Target, a 4-fold beta flower domain-containing protein from Staphylococcus: MNFYDRNGNATAYTEDNTHVYLFNGKAVVYFQCNKVYGFNGSHLGWFENGCIRDLKGKCVMFSSKASGGPIKPIKNKAPGKNIKEDMPIKKNRKQVKIKNIYHIAWSRLSGIDFLLQGV

Starting antibody Fv: VH: EVQLLESGGGLVQPGGSLRLSCAASGFTDTTLLSSWVRQAPGKGLEWVSSISRDGSTTYYADSVKGRFTISRDNSKNTLYLQMNSLRAEDTAVYYCARRLYRGGSGYISMAVWGQGTTVTVSS VL: QAVLTQPASLSASPGASASLTCTLRSGILVSINNVYWYQQKPGSPPQYLLRYDPYLGKQQGSGVPSRFSGSKDASANAGILLISGLQSEDEADYYCMISHNNSNVFGGGTKLTVL

Predicted starting complex, target first:
Amino acid sequence: MNFYDRNGNATAYTEDNTHVYLFNGKAVVYFQCNKVYGFNGSHLGWFENGCIRDLKGKCVMFSSKASGGPIKPIKNKAPGKNIKEDMPIKKNRKQVKIKNIYHIAWSRLSGIDFLLQGV
Amino acid sequence: EVQLLESGGGLVQPGGSLRLSCAASGFTDTTLLSSWVRQAPGKGLEWVSSISRDGSTTYYADSVKGRFTISRDNSKNTLYLQMNSLRAEDTAVYYCARRLYRGGSGYISMAVWGQGTTVTVSS
Amino acid sequence: QAVLTQPASLSASPGASASLTCTLRSGILVSINNVYWYQQKPGSPPQYLLRYDPYLGKQQGSGVPSRFSGSKDASANAGILLISGLQSEDEADYYCMISHNNSNVFGGGTKLTVL
């Protein structure tokens, strides 16, 4: 399952519906009960209805299964996948932030900038 | 300090088999053992095989696929390369390599190398 | 078409800088790939120098002097290893490497001579 940004570019993917990789093979976030966590333990947002949302409920990236939220662009061809790097050690999860309502706008964060918050 | 020591090299005839071993010391996380890389005499480096940290996925160069098998025994802190159906072009020094952990950057593959063991395949 | 292309040799004077290039095949972008650099002296195993991560920058090997640095040239689709303040011990073979199509691929290597 690929995750596409607001410009339709494939930014990241998952093969186990839990761990998310950049196409260079780096593991960047993981899902826990629809919450998006960085490996540094930070709660970054939510994964629901095929969309990754920031803490304000705004869409950062969408999958082919996405429903609701902003109007989505045409999906561009994804890059080839490199050998997956080994996952970093997961630090203890920090406090879950208050969940905002589903917003119809795109996040101000790029997909890469959102994912790098967990590094 | 020597962290990785390869053994099991030698002279073998075409079609023969060898098993290379890489003994690790000086670190406790045996899942760091990652890769085999070879170098033919007077030639550059050629990656041969890697194994994922959890051991679930193995990777092979096209030139060795179906003939070589990488494995790791965590209880013995040892990485293996089983080499079957050997050919003259497999003649090389074989290095094992391990990962280096860099915190938020994750693991760097093939960051620490052994001394190498020589495999010669000739009639 | 080779996946990685390195010049076969390079010469530079002591105290000068050497810029070693690793050009990726068309269709494999330096902007999204980590480029790894290794040094090998005659009779010795290779040693990891650094990795240039396009998002996180340089990731130096243990004990590698700061005069070794990594970067990229996106317009040339190349990784760059810069060695400043060249010393005679820097005379070695230098290999770049990337992960591509579930494989690790080395360049052909550059022999650096310090004259």

The site lay mainly on target loops, around Leu22 to Lys26 and Pro79 to Ile89, with helical Ile112 and Leu116 alongside. Residues are numbered sequentially along each chain. All structures and binding effects described here were computed, not measured.

Trial 1 changed light-chain Pro54, which grazed target Asn24, to Asn. Weaker binding was computed, and the starting design remained the current lead. The variant could not be placed reliably on the target, so no contacts explain the loss.

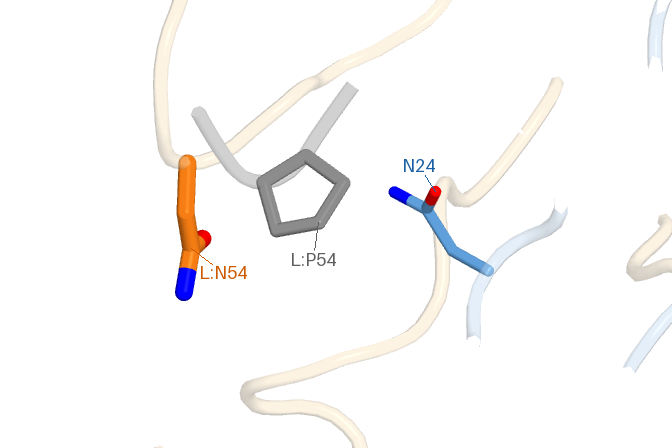
Light-chain Pro54 to Asn near target Asn24, with the old side chain gray, the new one orange and the target blue. Only one of the repeated predictions is pictured each time, with dashes for its possible hydrogen bonds; the description keeps to bonds found in a majority of the models.

Trial 2 changed heavy-chain Arg53 to Gly and light-chain Asn102 to Lys. Arg53 had packed against target Asp86 and made a backbone hydrogen bond to it, while Asn102 had skimmed target Lys81 to Ile83. Following these changes, the modelled complex was about equally stable, and neither was kept. Gly53 had no lasting contact, whereas Lys102 bonded backbone to backbone with Lys81. Gains and losses may have cancelled.

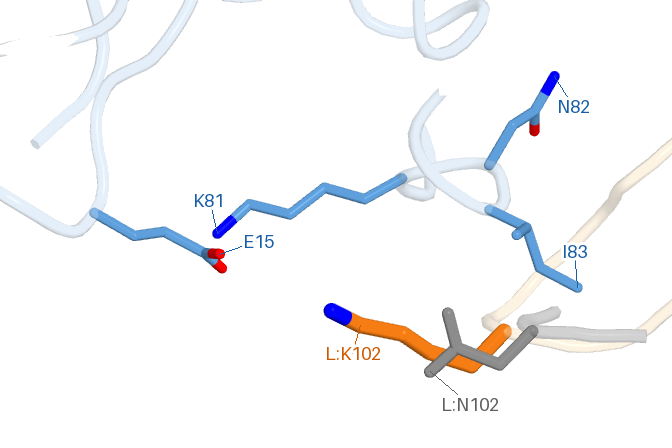
Light-chain Asn102 to Lys, with target Glu15, Lys81, Asn82 and Ile83.

Trial 3 changed light-chain Asn34, which hydrogen-bonded to target Glu85, to Lys. The predicted verdict was essentially no change, and Asn stayed. The lysine formed a salt bridge with Glu85 but lay near target Lys26, whose like charge may have offset the attraction.

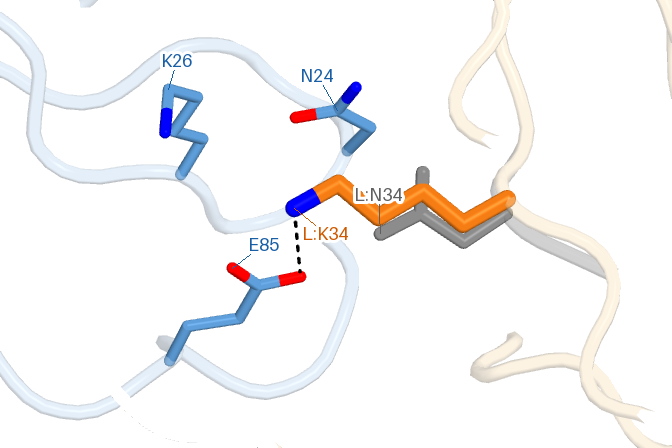
Light-chain Asn34 to Lys, with target Asn24, Lys26 and Glu85.

Trial 4 changed heavy-chain Ser105 to His and light-chain Ile32 to Pro. The Ser105 backbone had bonded to target Lys26, and Ile32 had brushed target Asn24. Carrying both changes, the binder roughly matched the current lead in predicted affinity and did not replace it. Both contacts persisted, probably because neither depended much on the side chain.

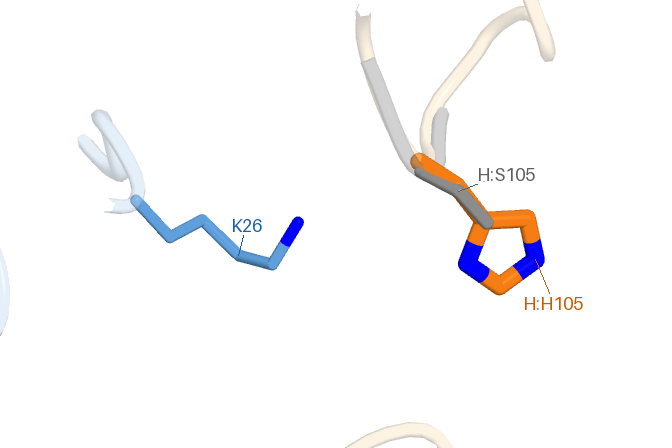
Heavy-chain Ser105 to His, with target Lys26.

Trial 5 changed heavy-chain Tyr59 to Trp and Tyr101 to Gly. These tyrosines had rested on target Ile83 and Ile89, respectively. Computed binding was about the same, and the pair was dropped. Trp59 still covered Ile83, while Gly101 lost touch with the target, suggesting that the Ile89 contact was dispensable or its loss compensated.

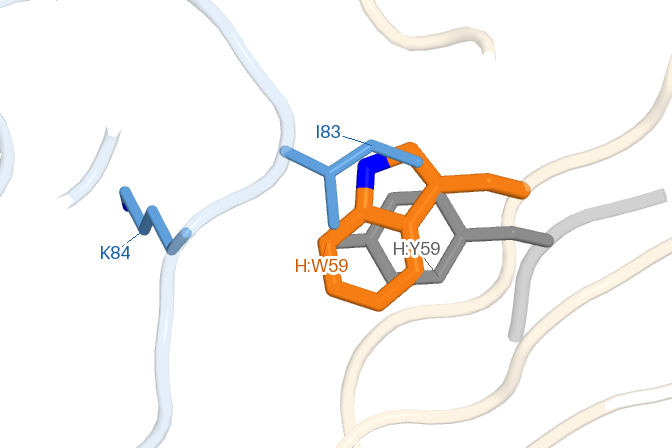
Heavy-chain Tyr59 to Trp, with target Ile83 and Lys84.

Trial 6 changed heavy-chain Arg99 to Tyr and light-chain Asn34 to Lys. Arg99 had formed a salt bridge with target Asp86, and Asn34 a hydrogen bond with target Glu85. The resulting complex was predicted to be about as stable, so the current lead stood. Tyr99 only grazed target Ile83, but Lys34 paired with Glu85 and the heavy-chain Leu33 backbone bonded to Asp86, perhaps making up for the lost bridge.

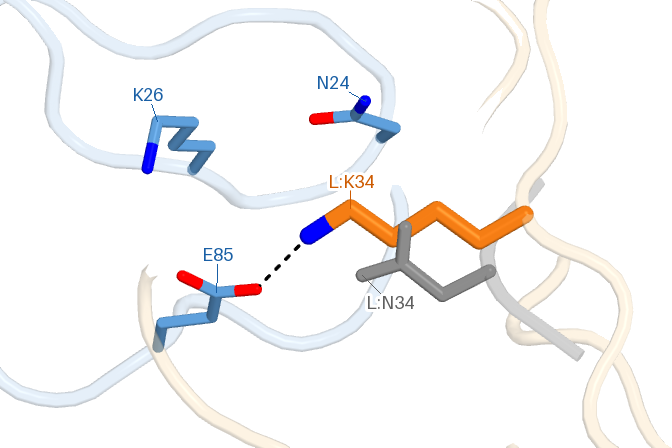
Light-chain Asn34 to Lys, with target Asn24, Lys26 and Glu85.

Trial 7 changed light-chain Asn102 to Arg and Asn104 to Tyr. The former had lightly touched target Lys81 to Ile83, and the latter Ile83. The predicted verdict was improvement, and this variant became the current lead. Arg102 formed a salt bridge with target Glu15, despite the nearby positive charge of Lys81, and Tyr104 packed against Ile83. Both larger side chains plausibly engaged surface that asparagine could not, although their contributions were not separated.

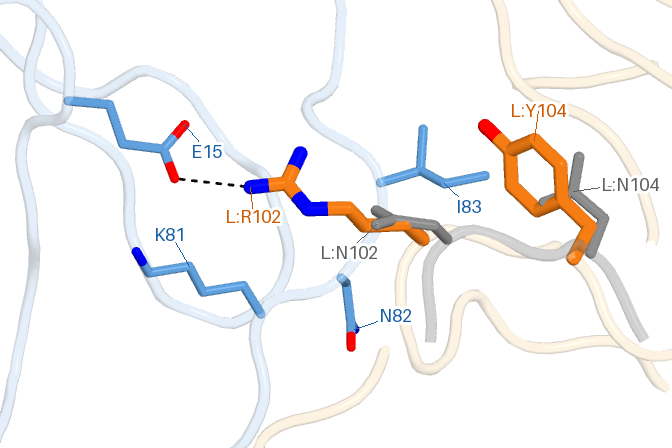
Light-chain Asn102 to Arg and Asn104 to Tyr, with target Glu15, Lys81, Asn82 and Ile83.

Trial 8 changed heavy-chain Arg99, the salt-bridge partner of target Asp86, to Thr. Carrying Thr99, the binder formed a stronger modelled interaction than the current lead, and the change was kept. Threonine itself hardly reached Asp86, but heavy-chain Leu32 now packed against that residue, the Leu33 backbone bonded to it, and heavy-chain Tyr107 met target Pro88. A small side chain may have let the surrounding loops settle closer. Bulky Tyr99 had also allowed the Leu33 bond, but brought no net gain alongside light-chain Lys34.

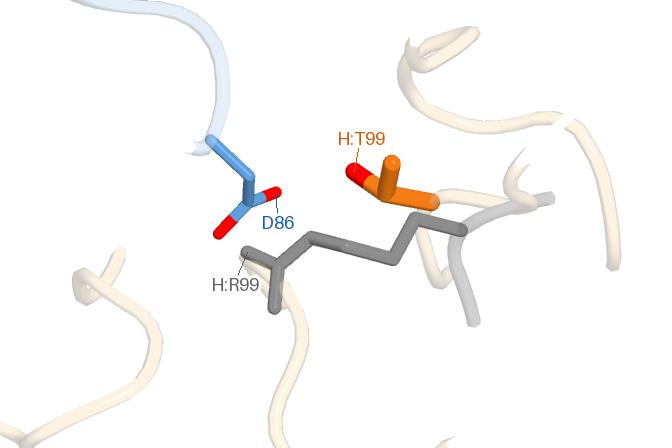
Heavy-chain Arg99 to Thr, with target Asp86.

Trial 9 changed heavy-chain Tyr59, which lay against target Ile83, to Met. Weaker binding was computed, and Tyr was retained. Methionine still contacted Ile83, but a flexible chain probably covered it less well than a flat ring, consistent with the earlier tolerance of Trp.

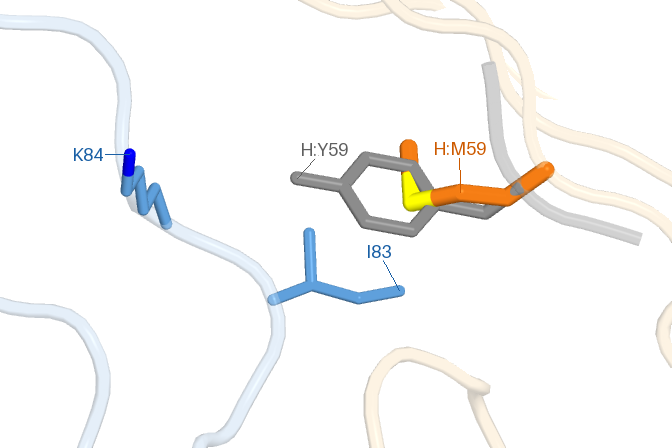
Heavy-chain Tyr59 to Met, with target Ile83 and Lys84.

Trial 10 changed light-chain Pro54, at the fringe of target Asn24, to Glu. Following this change, the modelled complex was far less stable, and Pro stayed. Glu54 found no steady partner, and light-chain Asn34 lost its bond to target Glu85. Since Asn had also fared worse here, the rigid proline may have helped shape this loop.

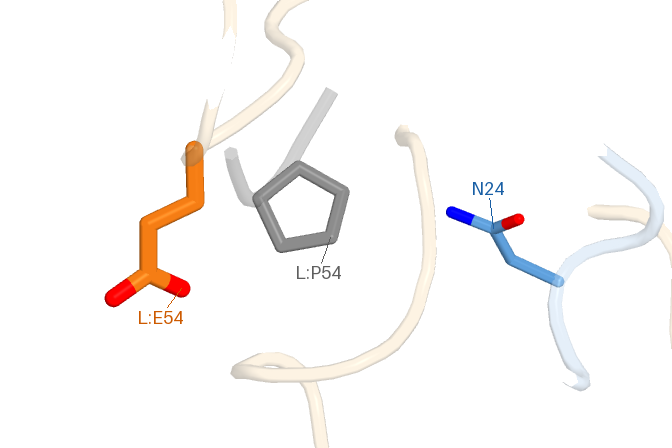
Light-chain Pro54 to Glu, with target Asn24.

Trial 11 changed light-chain Tyr55, which packed against target Leu22 and Ile112, to Phe. The predicted verdict was severe impairment, and the change was discarded. The ring now met target Ile112 and Leu116 but not Leu22, and light-chain Arg102 lost its bonds to target Glu15 and Lys81. The hydroxyl may have helped position the ring, although no hydrogen bond accounted for this.

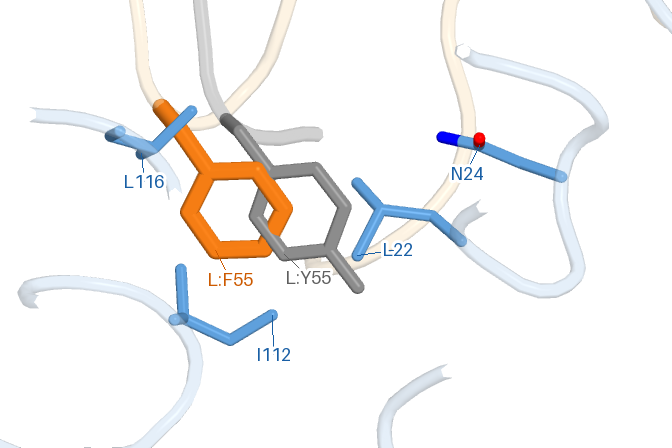
Light-chain Tyr55 to Phe, with target Leu22, Asn24, Ile112 and Leu116.

Trial 12 changed light-chain Ser103, in marginal contact with target Ile83, to Phe. With Phe103, the predicted interaction roughly matched that of the current lead, which was retained. Light-chain Arg102 gained packing against target Lys81, but the new ring only skimmed Ile83 and apparently added little.

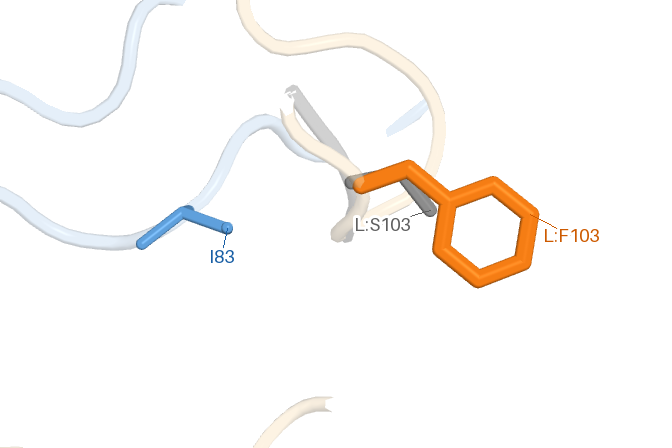
Light-chain Ser103 to Phe, with target Ile83.

Trial 13 changed heavy-chain Gly104, which grazed target Val119, to Phe. Computed binding was essentially unaltered, and Gly stayed. The ring made no persistent target contact, suggesting that it lay outside the interface.

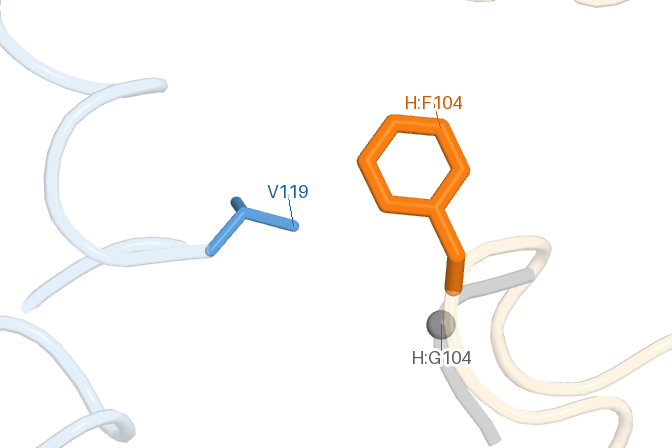
Heavy-chain Gly104 to Phe, with target Val119.

Trial 14 changed light-chain Asp53 to Ile. The aspartate had paired with target Lys26 in the starting design but had no steady target contact in the current lead. After the change, the modelled complex was much less stable, and Asp was retained. Ile53 brushed target Asn24, light-chain Asn34 lost its bond to target Glu85, and heavy-chain Leu32 and Tyr107 no longer packed against target Asp86. Replacing an acid with a hydrophobic side chain may have shifted how the whole Fv sat.

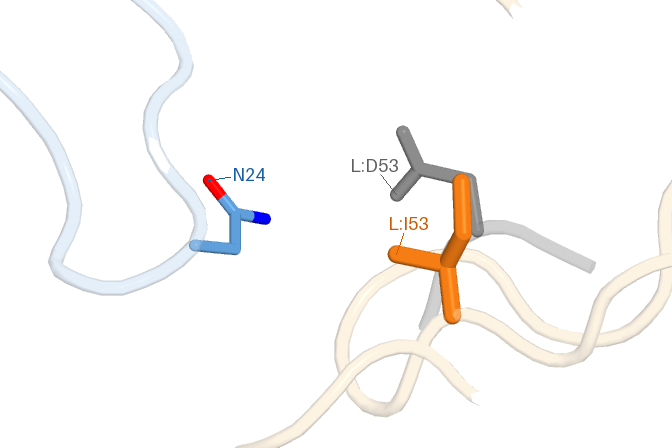
Light-chain Asp53 to Ile, with target Asn24.

Trial 15 changed heavy-chain Tyr107, which lay across target Asp86, Met87 and Pro88, to Trp. The predicted verdict was a large impairment, and Tyr stayed. Tryptophan reached target Glu85 and bonded to the Asp86 backbone, but left Met87. Heavy-chain Leu32 also lost its packing against Asp86, and light-chain Asn34 its bond to Glu85, so the larger ring probably disturbed the surrounding fit.

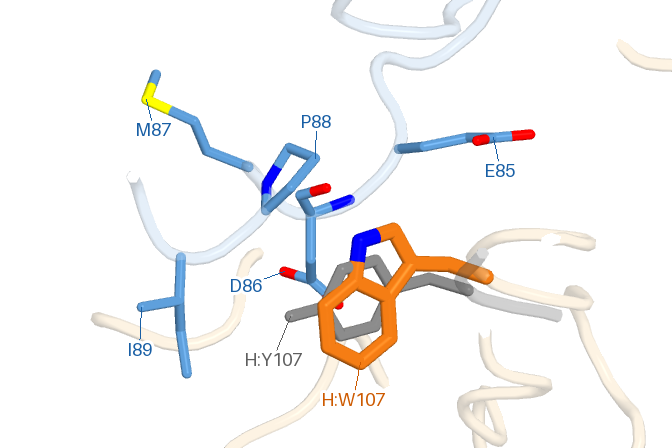
Heavy-chain Tyr107 to Trp, with target Glu85 to Ile89.

Trial 16 changed light-chain Ser103, which lightly touched target Ile83, to Val. Carrying Val103, the binder formed a stronger predicted interaction and became the current lead. Valine still only grazed Ile83, but light-chain Asn34 gained a hydrogen bond and packing with target Asn24, and light-chain Arg102 packed against target Lys81. Phe103 had produced that Lys81 contact without benefit, so the compact, branched valine may have helped indirectly, by favoring a pose that engaged Asn24.

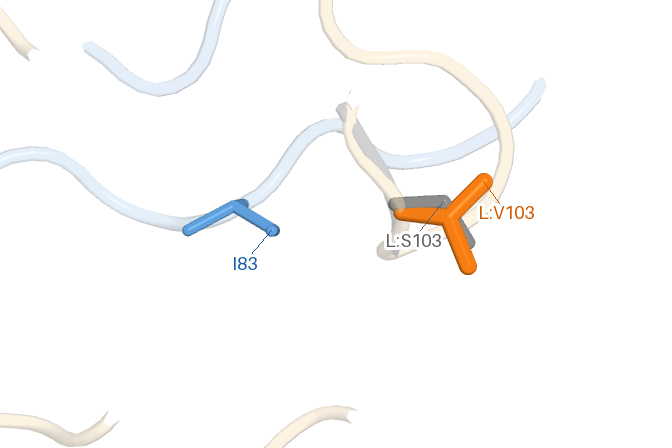
Light-chain Ser103 to Val, with target Ile83.

Trial 17 changed light-chain Asn101 to Gln and Val103 to Trp. Asn101 had skimmed target Gly80 to Asn82, and Val103 target Ile83. Far weaker binding was computed, and neither change was kept. Gln101 bonded backbone to backbone with target Lys81, while Trp103 remained marginal to Ile83. These contacts did not explain the loss, which could not be assigned to either change alone.

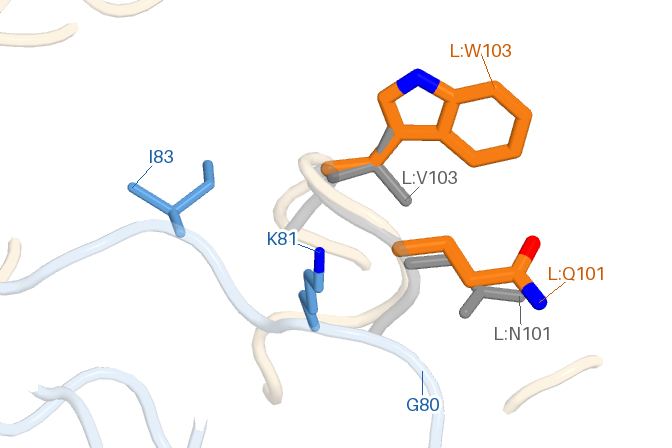
Light-chain Asn101 to Gln and Val103 to Trp, with target Gly80, Lys81 and Ile83.

The best design overall came from trial 16 and carried heavy-chain Thr99 with light-chain Arg102, Val103 and Tyr104. Its predicted binding was far better than that of the starting design.

Final Fv: VH: EVQLLESGGGLVQPGGSLRLSCAASGFTDTTLLSSWVRQAPGKGLEWVSSISRDGSTTYYADSVKGRFTISRDNSKNTLYLQMNSLRAEDTAVYYCARTLYRGGSGYISMAVWGQGTTVTVSS VL: QAVLTQPASLSASPGASASLTCTLRSGILVSINNVYWYQQKPGSPPQYLLRYDPYLGKQQGSGVPSRFSGSKDASANAGILLISGLQSEDEADYYCMISHNRVYVFGGGTKLTVL

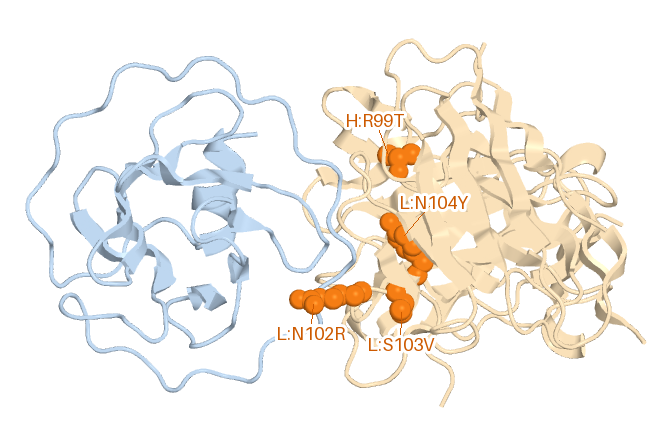
The final complex, with the target pale blue, the binder pale orange and side chains that differ from the start as orange spheres.

Overall, the predictions favored a binder that followed the target loop from Pro79 to Pro88. Target Ile83 was best served by aromatic rings at heavy-chain 59 and light-chain 104. Target Asp86 was best met by heavy-chain Leu32, the Leu33 backbone and Tyr107, with a small residue at heavy-chain 99 in preference to a salt bridge. The light chain supplied polar partners: Asn33 and Ser99 for target Asn82, Asn34 and Arg51 for target Glu85, and the long, basic Arg102 for target Glu15, with compact Val103 next to it. Light-chain Tyr55 covered the hydrophobic patch at target Leu22 and Ile112.

The predictions disfavored Met at heavy-chain 59, Trp at heavy-chain 107, and light-chain Gln101 combined with Trp103. They also disfavored every replacement tried at light-chain Asp53, Pro54 and Tyr55, even though Asp53 and Pro54 made little direct contact in the later designs.